# Binder design notes: DUF3823 domain-containing protein from Prevotellaceae

Target, DUF3823 domain-containing protein: MKKLFYHILFASLLVTGFASCGYDNFDEPESMLSGNVQYNGQNMQLQGSGGSIQLQAYQTGYELKSPITIYVNQDGHFSARLFNGHYKLVTKDNNGPWVNNRDTIEVDIKGNTEVNIPVTPYFLLSDYNCTLSGNRLTASFKIQQIVTPATLSYATICIGRTSIVDEQNNAFQIRLNASALTMGANSFSFTLTDEQKKAISGAAKLTARVGLRTVDADKSVYTHIVTLAE

Starting binder: MFEIEIYDKDGNLVSKIVRDELNEADDYYYADGKITDLDGNEYPFTVYVRRRGDKYVIIGYSFENLDDYEVKVKKI

Predicted structure:
């Protein structure tokens, strides 16, 4: 009785398996690898446009020697569909607003798997506030240095028309030289130019971020995104 | 040749890659594409493929918010 039940169940699973595999000449990965790029358990806020921040996955104990690229979004989250197996994960070489580190994190993927990737940023931004009232744009933020020595290059106030906003994808930006920046609290106020007003005219929503570029890295670190009230 | 279709959770087609040609790396092939959301934001999409005999195996893929999408692969 139990053996007959298992044979019937086994045959049903085989039929399901055939329907999912053979017709299209493709085998597909079933597992989701996901996680966050973090400092001290907090997600990094990043340039989200253009695939700018990447991880690399190397499958060990398999024929694959070249890495699989994993894209990281502006909130530091990443996801990939991979076969079960043993992988080494690493940030792309010299990529991101953090100290370059090619030490890998090993992960066994067996079903859906979550792993976080720790990084050490040169700087962080906090206490972000941004308002637009009439033609007056006000931005405030706090700069914290994490790595010493490190040299600021500039900050960028980015105003966008979508949920993805950074110094590569925006309606307009205002560049602030390092000489205008202070460790700790910063506050700036601007009257929008006619060109800037035109760039945001008719937008369904407006978004804002500030990016901070260090000389030491290829990308800025960012504030969280803010939706502006008009 | 194959075709890769990406659908949102509502079943709308949001991206299609029709590749009669793959980019070659050391031990796999890959195809690049973009996903455009309803707000017009573009996200990179890369799929990695190996040849195993006369079959293709999708060895992995990545893009932002992957769990909001469904990926279908069709032989052409």
């Amino acid at each position: 009785m139990k053996k007959l039940f298992y044979h019937i169940l086994f045959a049903s699973l085989l039929v399901t398996g055939f329907a999912s595999c053979g017709y299209d000449n493709f085998d597909e990965p079933e597992s989701m690898l996901s996680g966050n790029v973090q400092y001290n358990g907090q997600n990094m806020q990043l340039q989200g446009s253009g695939g700018s921040i990447q991880l690399q996955a190397y499958q060990t104990g398999y024929e694959l020697k070249s890495p699989i690229t994993i894209y990281v979004n502006q909130d530091g989250h990443f996801s990939a569909r991979l076969f079960n197996g043993h992988y080494k994960l690493v940030t792309k070489d010299n990529n991101g607003p953090w100290v370059n580190n090619r030490d890998t994190i090993e992960v066994d993927i067996k079903g859906n798997t979550e792993v976080n990737i720790p990084v050490t940023p040169y700087f962080l931004l906090s206490d972000y506030n941004c308002t637009l009232s009439g033609n007056r744009l006000t931005a405030s933020f706090k700069i914290q240095q994490i790595v010493t020595p490190a040299t600021l290059s500039y900050a960028t106030i980015c105003i966008g028309r979508t949920s993805i906003v950074d110094e590569q994808n925006n309606a307009f930006q205002i560049r602030l030289n390092a000489s205008a920046l202070t460790m700790g609290a910063n506050s700036f106020s601007f009257t929008l130019t006619d060109e800037q007003k035109k760039a945001i005219s008719g937008a369904a929503k407006l978004t804002a971020r500030v990016g901070l570029r260090t000389v030491d890295a290829d990308k800025s670190v960012y504030t969280h995104i803010v939706t502006l009230a008009e | 040749m194959f075709e890769i279709e990406i659908y949102d959770k509502d079943g709308n087609l949001v991206s299609k890659i029709v590749r009669d040609e793959l980019n070659e790396a050391d031990d796999y092939y890959y195809a690049d594409g973009k996903i455009t959301d309803l707000d017009g934001n573009e996200y990179p999409f890369t799929v990695y493929v190996r040849r195993r005999g006369d079959k293709y195996v999708i060895i992995g893929y990545s893009f932002e918010n992957l769990d909001d999408y469904e990926v279908k692969v069709k032989k052409i």

Every structure and every binding effect reported here was predicted by computation; none was measured.

## Strands four and five, and the loop after them

Step 1 combined Asn41Asp + Ser62Val, on the binder's fourth and fifth strands. On this prediction, the pair would make binding weaker, so the starting design remained the running best. Asn41 had hydrogen-bonded to the target's Thr162 and Ser163 and packed against its Ile164. Asp41 stayed there, keeping the bond to Thr162 and adding bonds to the backbone of Ser163 and Ile164. The clearer loss was at position 62. The Ser62 side chain had bonded to the target's backbone at Tyr71 and Ser79, whereas Val62 only packed against Tyr71 and Ala80. Valine cannot hydrogen-bond through its side chain, which may explain the drop, though the pose also shifted and the two mutations were not separated.

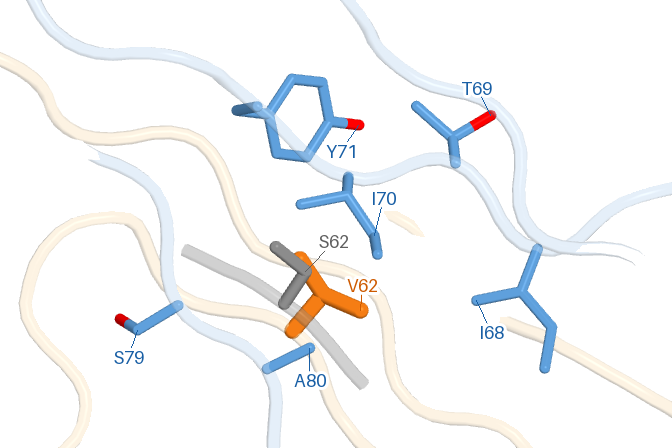
Close-up of Ser62Val with the target's Ile68, Thr69, Ile70, Tyr71, Ser79 and Ala80; the old side chain is gray, the new one orange and the target's residues blue. Each close-up shows one of several predicted models, with close polar atoms joined by dashes; the text counts only contacts that most of the models share.

Step 2 combined Thr46His + Glu64Tyr, the first on strand four and the second in the loop after strand five. Annotation for the pair: strongly affinity-enhancing, as predicted, and both mutations were carried forward. Glu64 had only packed against the target's Asn73. Tyr64 reached Gly48, Asn73 and Ile164, and its side chain bonded to the backbone of Gln74. At position 46, the threonine's hydrogen bond to the target's Tyr71 was lost, and His46 merely sat near that residue. The larger aromatic surface of Tyr64 is a plausible source of the gain, but the histidine's share is unknown.

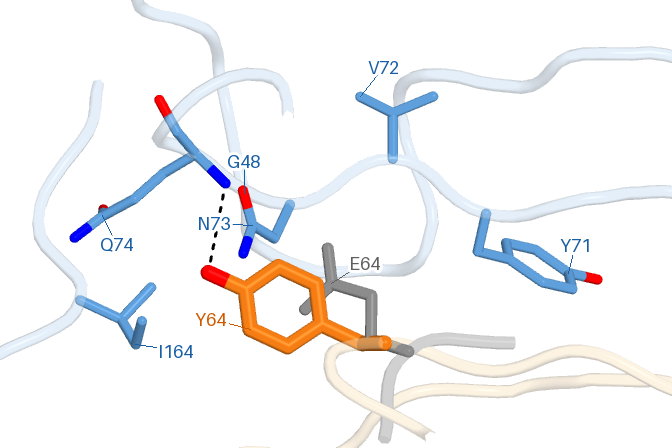
Close-up of Glu64Tyr with the target's Gly48, Tyr71, Val72, Asn73, Gln74 and Ile164.

Step 3 combined Tyr28Phe + Pro44Tyr + Lys55Ser + Ser62Phe, spread over a loop and strands four and five. Computed against the running best, the outcome was strongly negative for binding, and the set was dropped. Before the change, Tyr28 packed on the target's Ser66 and Pro67 and bonded to the backbone of Pro67, Pro44 rested on Gly50, and Lys55 lay against Asn25. Ser62 still held the backbone of Tyr71 and Ser79. The modelling could not place the new variant reliably, so no replacement contacts can be described. Two small residues had become bulky aromatics, which may have crowded the interface, but nothing here singles out one mutation.

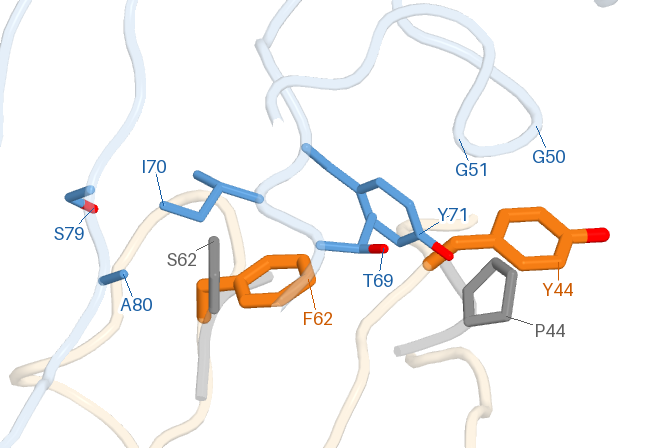
Close-up of Ser62Phe and Pro44Tyr with the target's Gly50, Gly51, Thr69, Ile70, Tyr71, Ser79 and Ala80.

## Strand six and the Phe26 side

Step 4 combined Glu70Arg + Lys74Arg, both on strand six. In the event of this pair, affinity for the target would probably decrease by a large margin; neither was kept. Glu70 and Lys74 had made no lasting contact with the target. Arg70 now lay against the target's Arg81, while Arg74 packed on Gly22 and Tyr23. The backbone of the binder's Asp67 also lost its hydrogen bond to Ser79. Two positive charges side by side at Arg70 and Arg81 could account for some of the loss, although the contribution of Arg74 was not isolated.

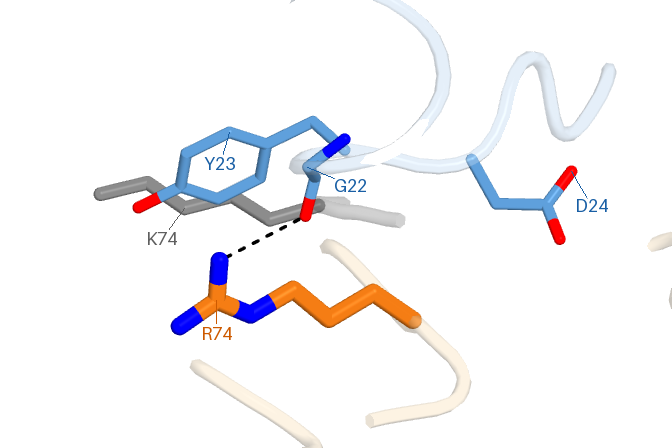
Close-up of Lys74Arg with the target's Gly22, Tyr23 and Asp24, the old binder laid onto the new pose.

Step 5 combined Lys55Arg + Val57Gln on strand five. What the variant did to predicted binding, relative to the running best, was essentially nothing, and the running best stood. Lys55 had packed on the target's Asn25; Arg55 instead formed a salt bridge with Asp24 and covered Phe26. Val57 had packed on Phe83; Gln57 kept that contact and added a hydrogen bond to the backbone of the target's Asp27. Elsewhere, the binder's Lys75 let go of Phe26. The new polar contacts look favorable on paper, and the contacts alone do not show why they brought no gain.

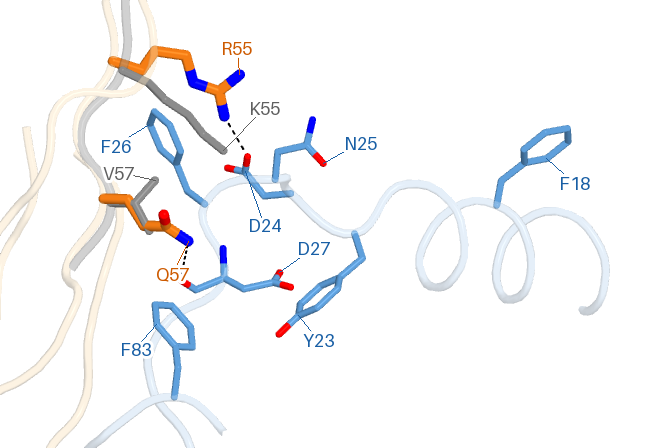
Close-up of Lys55Arg and Val57Gln with the target's Phe18, Tyr23, Asp24, Asn25, Phe26, Asp27 and Phe83.

Step 6 tested Glu70Arg alone. On this prediction, the mutation would make binding much weaker, and Glu70 was retained. Arg70 again packed against the target's Arg81, with like charges close together and no opposite charge engaged. The backbone bond from the binder's Asp67 to Ser79 disappeared again, and Val73 lost its contact with Glu28. Unbalanced repulsion between the arginines is the simplest inference. Pro44 did regain contact with Gly51 and Tyr71, evidently without making up the loss.

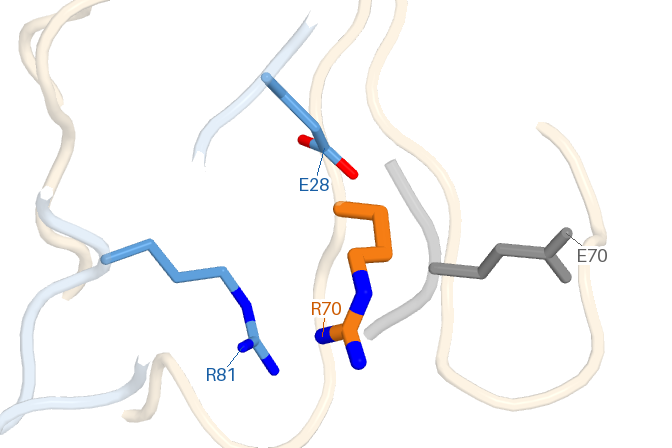
Close-up of Glu70Arg with the target's Glu28 and Arg81, the old binder laid onto the new pose.

Step 7 combined Asp39Glu + Val57Gln + Tyr64Thr + Glu70Arg. Annotation for this set: affinity-enhancing by prediction, and all four became part of the running best. In its loop, Asp39 had packed on the target's Thr162; Glu39 bonded to Ser163 and formed a salt bridge with Lys205. Gln57 exchanged its predecessor's Phe83 contact for packing on Phe26 and a bond to the backbone of Asp27. Thr64 kept only Asn73 from Tyr64's wider set of contacts. Arg70 remained near Arg81 but now formed a salt bridge with Glu30, which may have offset the repulsion. The pose shifted as well, so the credit cannot be divided.

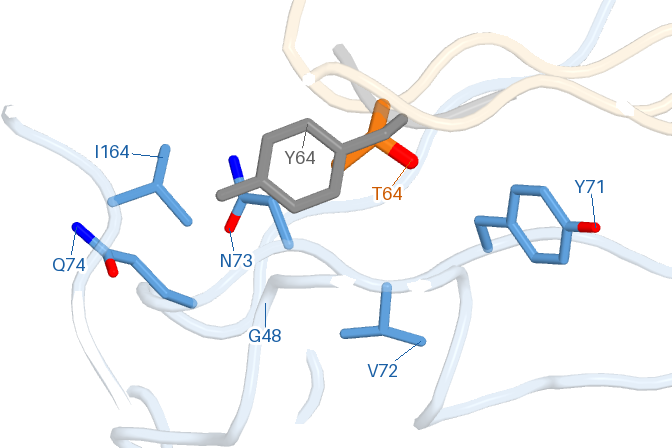
Close-up of Tyr64Thr with the target's Gly48, Tyr71, Val72, Asn73, Gln74 and Ile164.

## Loop 27, strand edges and loop 39

Step 8 combined Asp27Met + Gln57Phe, in a binder loop and on strand five. Computed against the running best, the outcome was strongly negative for binding, and both were discarded. The binder's Asp27 had sat near the target's Lys65 and Ser66; Met27 packed on Leu64 instead. Gln57 had packed on Phe26 and bonded to the backbone of the target's Asp27, but Phe57 only packed on that aspartate. Replacing two polar side chains with hydrophobic ones beside polar groups may have been costly. The pose moved too, and the two effects remain entangled.

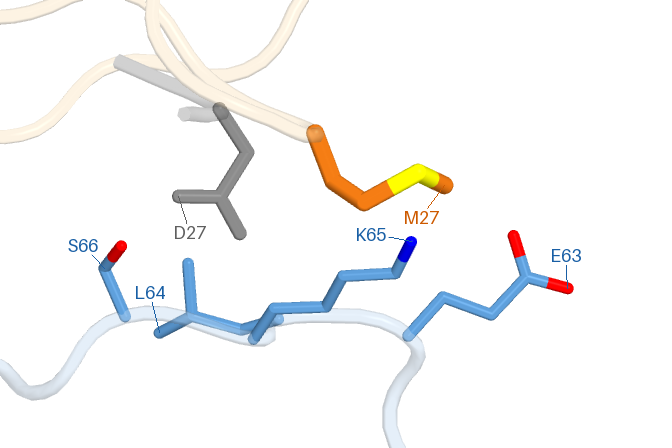
Close-up of Asp27Met with the target's Glu63, Leu64, Lys65 and Ser66.

Step 9 combined Pro44Ala + Ile58Pro, on strands four and five. In the event of this pair, affinity would probably stay put, so the running best was unchanged. Pro44 had packed on the target's Gly50, Gly51 and Tyr71; the smaller Ala44 kept Gly50 and Tyr71. Ile58 had packed on Pro29, and Pro58 made only glancing contact with Pro29 and Phe83. Several bonds from Glu39 and Asn41 vanished, while Lys72 gained a salt bridge with the target's Glu28. That new charge pairing may have helped balance the losses.

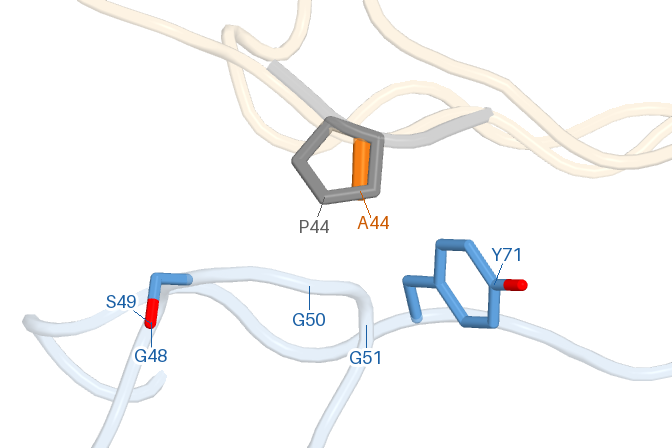
Close-up of Pro44Ala with the target's Gly48, Ser49, Gly50, Gly51 and Tyr71.

Step 10 combined Asp32Trp + Glu39Thr, on strand three and in the loop before strand four. What the variant did to predicted binding was essentially nothing, and it was not adopted. Both Asp32 and Trp32 lay only at the fringe of the target's Tyr71. Glu39 had bonded to Ser163 and paired with Lys205, whereas Thr39 merely approached Thr162. Losing a salt bridge would ordinarily suggest a penalty; the contacts do not explain its absence.

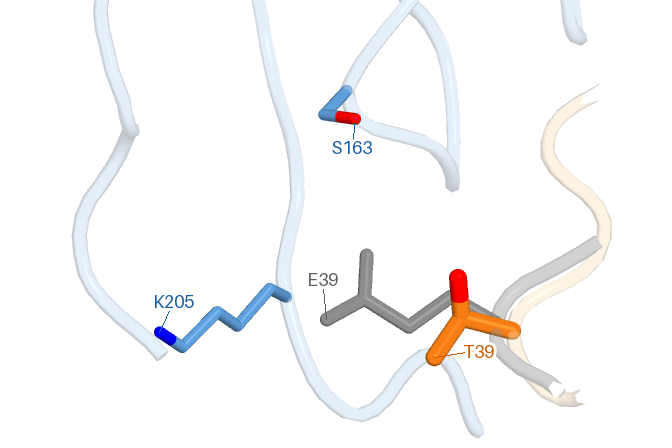
Close-up of Glu39Thr with the target's Ser163 and Lys205.

Step 11 combined Ile58Val + Thr64Ser. On this prediction, the pair would make binding no different, and the running best stayed in place. Val58 packed on the target's Pro29 just as Ile58 had. Thr64 had packed on Asn73; Ser64 turned to Tyr71 and bonded to the backbone of Gly48. Both swaps preserved the general character of the side chain, which fits the flat result.

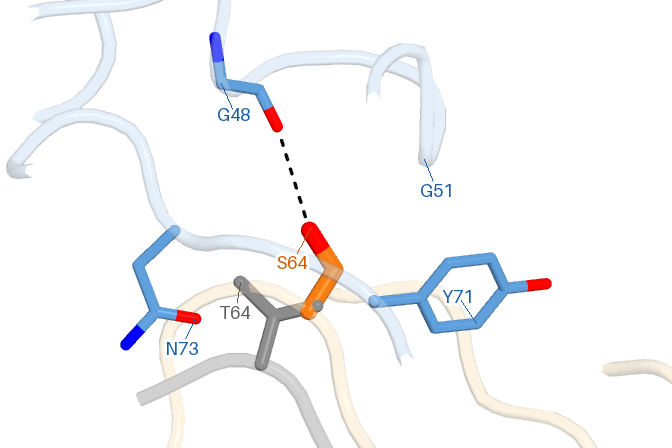
Close-up of Thr64Ser with the target's Gly48, Gly51, Tyr71 and Asn73.

## Strand four along Ile68 to Tyr71, and its neighbors

Step 12 tested Tyr48His alone, on strand four. Annotation for the mutation: affinity-enhancing, as computed, and His48 entered the running best. Tyr48 had packed on the target's Ile68 and Thr69 and bonded to both the backbone and side chain of Thr69. His48 kept Ile68 and the backbone bond but gave up the rest. Meanwhile, the binder's Asp27 gained bonds to Ser66, and Pro44 reached Ser49. The smaller ring may have let neighboring residues settle better, since its own contacts do not explain the gain.

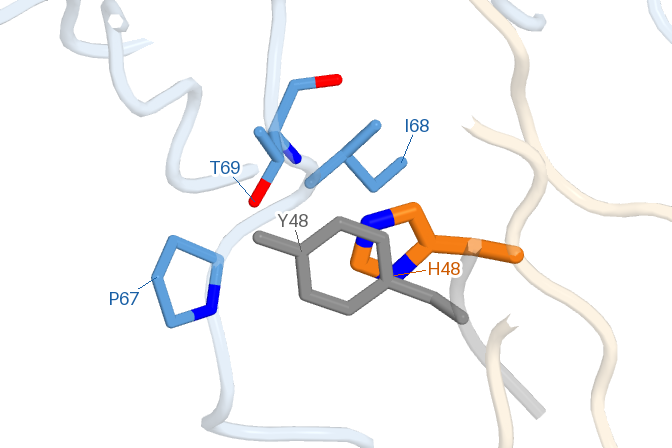
Close-up of Tyr48His with the target's Pro67, Ile68 and Thr69.

Step 13 tested His46Trp alone, also on strand four. Computed against the running best, the outcome was negative for binding, and His46 was kept. His46 had packed on the target's Thr69 and Tyr71 and hydrogen-bonded to Tyr71. Trp46 covered more, touching Ile68, Thr69, Ile70, Tyr71 and Ala80, and bonded to the backbone of Thr69. Yet Arg50 lost its bond to Tyr62 and its salt bridge with Glu63. The bulk of tryptophan may have disturbed this polar neighborhood, at a cost greater than its added packing.

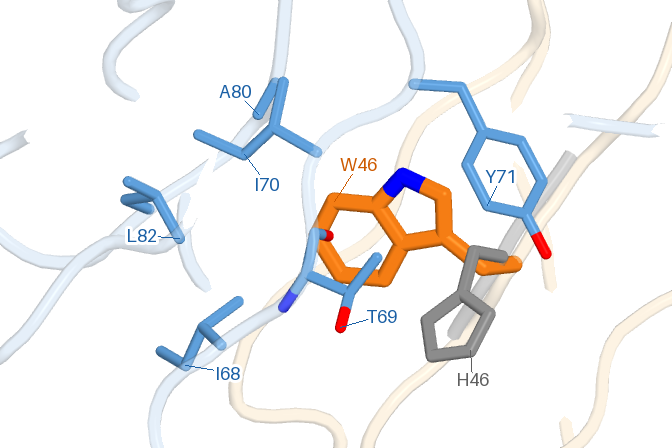
Close-up of His46Trp with the target's Ile68, Thr69, Ile70, Tyr71, Ala80 and Leu82.

Step 14 combined Glu5Ile + Tyr43Trp + Arg52Ile + Thr64His, on strands one and four and in the loop after strand five. In the event of this set, affinity would probably decrease greatly; none was carried forward. Position 5 had no steady target contact before or after. Trp43 still packed on Ile164, and Ile52 still packed on Phe26. His64 gained Gly48 and bonds to the backbone of Gly48 and Val72, beyond the Tyr71 and Asn73 packing of Thr64. Asn41, however, lost its bonds to the backbone of Ser163 and Ile164. The larger Trp43 may have disturbed it, but the contacts do not fully explain so large a loss.

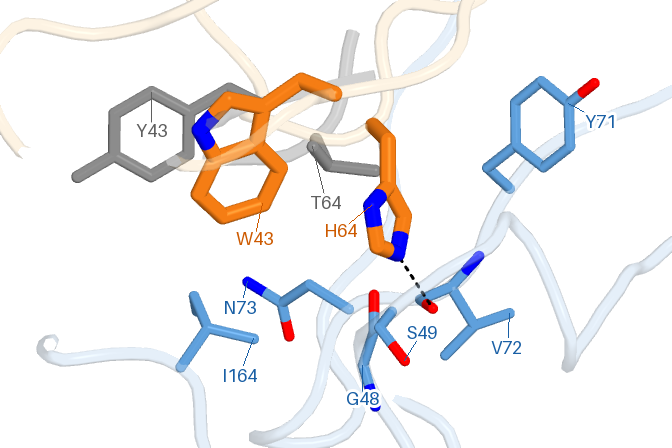
Close-up of Thr64His and Tyr43Trp with the target's Gly48, Ser49, Tyr71, Val72, Asn73 and Ile164.

Step 15 tested Glu39Lys alone. What it did to predicted binding was essentially nothing, so Glu39 remained. In the running best, Glu39 only skirted the target's Thr162, Ser163 and Lys205, and Lys39 stayed near Thr162 alone. Asn41 lost one bond, to the backbone of Ile164. With Glu39 so loosely engaged, reversing its charge may simply have mattered little.

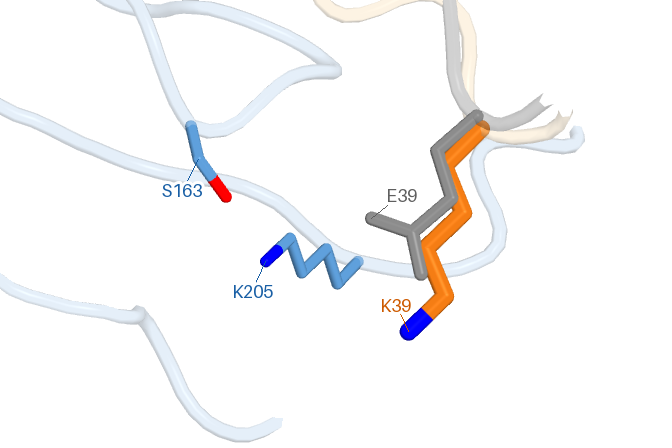
Close-up of Glu39Lys with the target's Ser163 and Lys205.

Step 16 combined Asp26Pro + His46Glu. On this prediction, the pair would make binding no different, and it was set aside. Asp26 and Pro26 both grazed the target's Ser66. Glu46 maintained His46's packing on Thr69 and Tyr71 and its bond to Tyr71, adding one to Thr69. Keeping that polar contact is consistent with the neutral outcome, even though Arg50 and Pro44 each lost a packing contact.

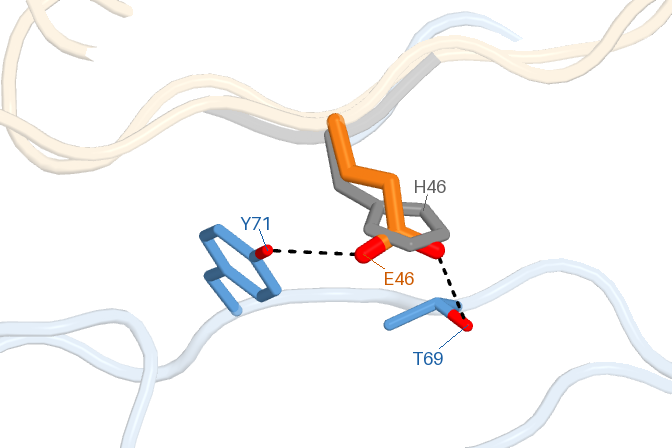
Close-up of His46Glu with the target's Thr69 and Tyr71.

Step 17 tested Tyr28Phe alone, in the loop facing the target's Ser66. Annotation for the mutation: affinity-neutral by prediction, and Tyr28 was kept. Both side chains packed on Ser66. The tyrosine's hydroxyl had no hydrogen bond to the target in the running best, so its removal may have cost little. Nearby, Asp27 lost its bonds to Ser66 and Arg50 its salt bridge with Glu63, without a visible penalty.

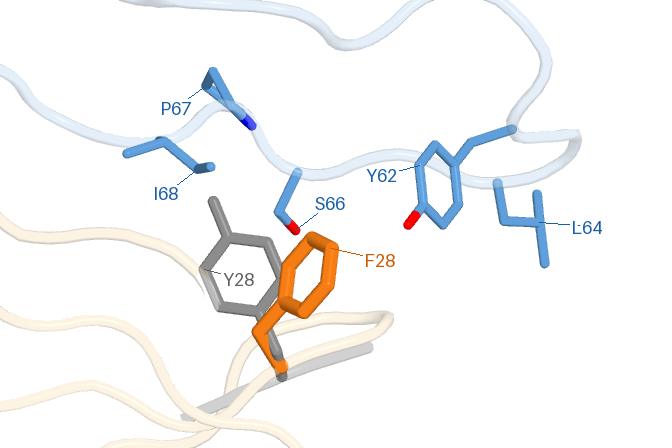
Close-up of Tyr28Phe with the target's Tyr62, Leu64, Ser66, Pro67 and Ile68.

The overall best was the design reached at step 12, predicted to bind far more strongly than the start. It carried Asp39Glu, Thr46His, Tyr48His, Val57Gln, Glu64Thr and Glu70Arg.

Final binder: MFEIEIYDKDGNLVSKIVRDELNEADDYYYADGKITDLEGNEYPFHVHVRRRGDKYQIIGYSFTNLDDYRVKVKKI

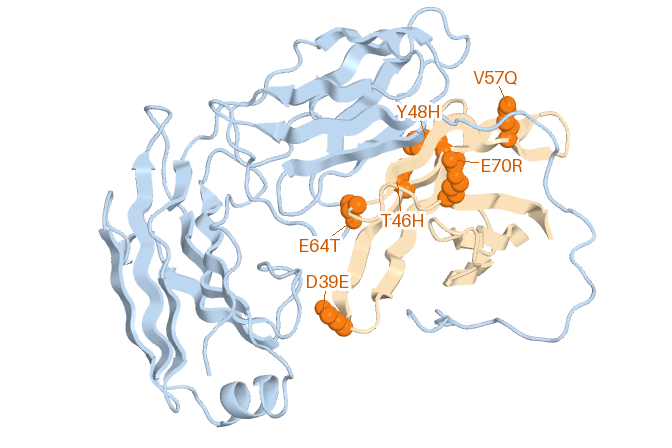
The whole final complex, with the target pale blue, the binder pale orange and the side chains that differ from the start shown as orange spheres.

## What this target wants from a binder

The predictions favored a polar, well-fitted surface along strands four and five. At position 46, histidine or glutamate could engage the target's Tyr71, while tryptophan was predicted to weaken binding despite broader packing. At 48, histidine was preferred to tyrosine. Serine at 62 held the target's backbone at Tyr71 and Ser79; valine and phenylalanine appeared only in weaker combinations, so it is best left alone, with some doubt.

Asn41 met the target's Thr162 to Ile164 stretch, and Pro44 packed near Gly50 and Tyr71, where alanine seemed tolerable. Position 57 suited glutamine, which could reach the backbone of the target's Asp27; phenylalanine there came with a large predicted loss, though alongside Asp27Met. Position 64 accepted threonine or serine, and tyrosine accompanied an early gain. Positions 28 and 39 were forgiving when changed alone.

Charge needed the most care at position 70. Arginine beside the target's Arg81 was predicted to be harmful by itself, yet it belonged to a better combination in which it paired with Glu30. The predictions therefore favor placing a positive charge there only with a negative partner in reach, and avoiding oversized side chains or lost polar contacts elsewhere.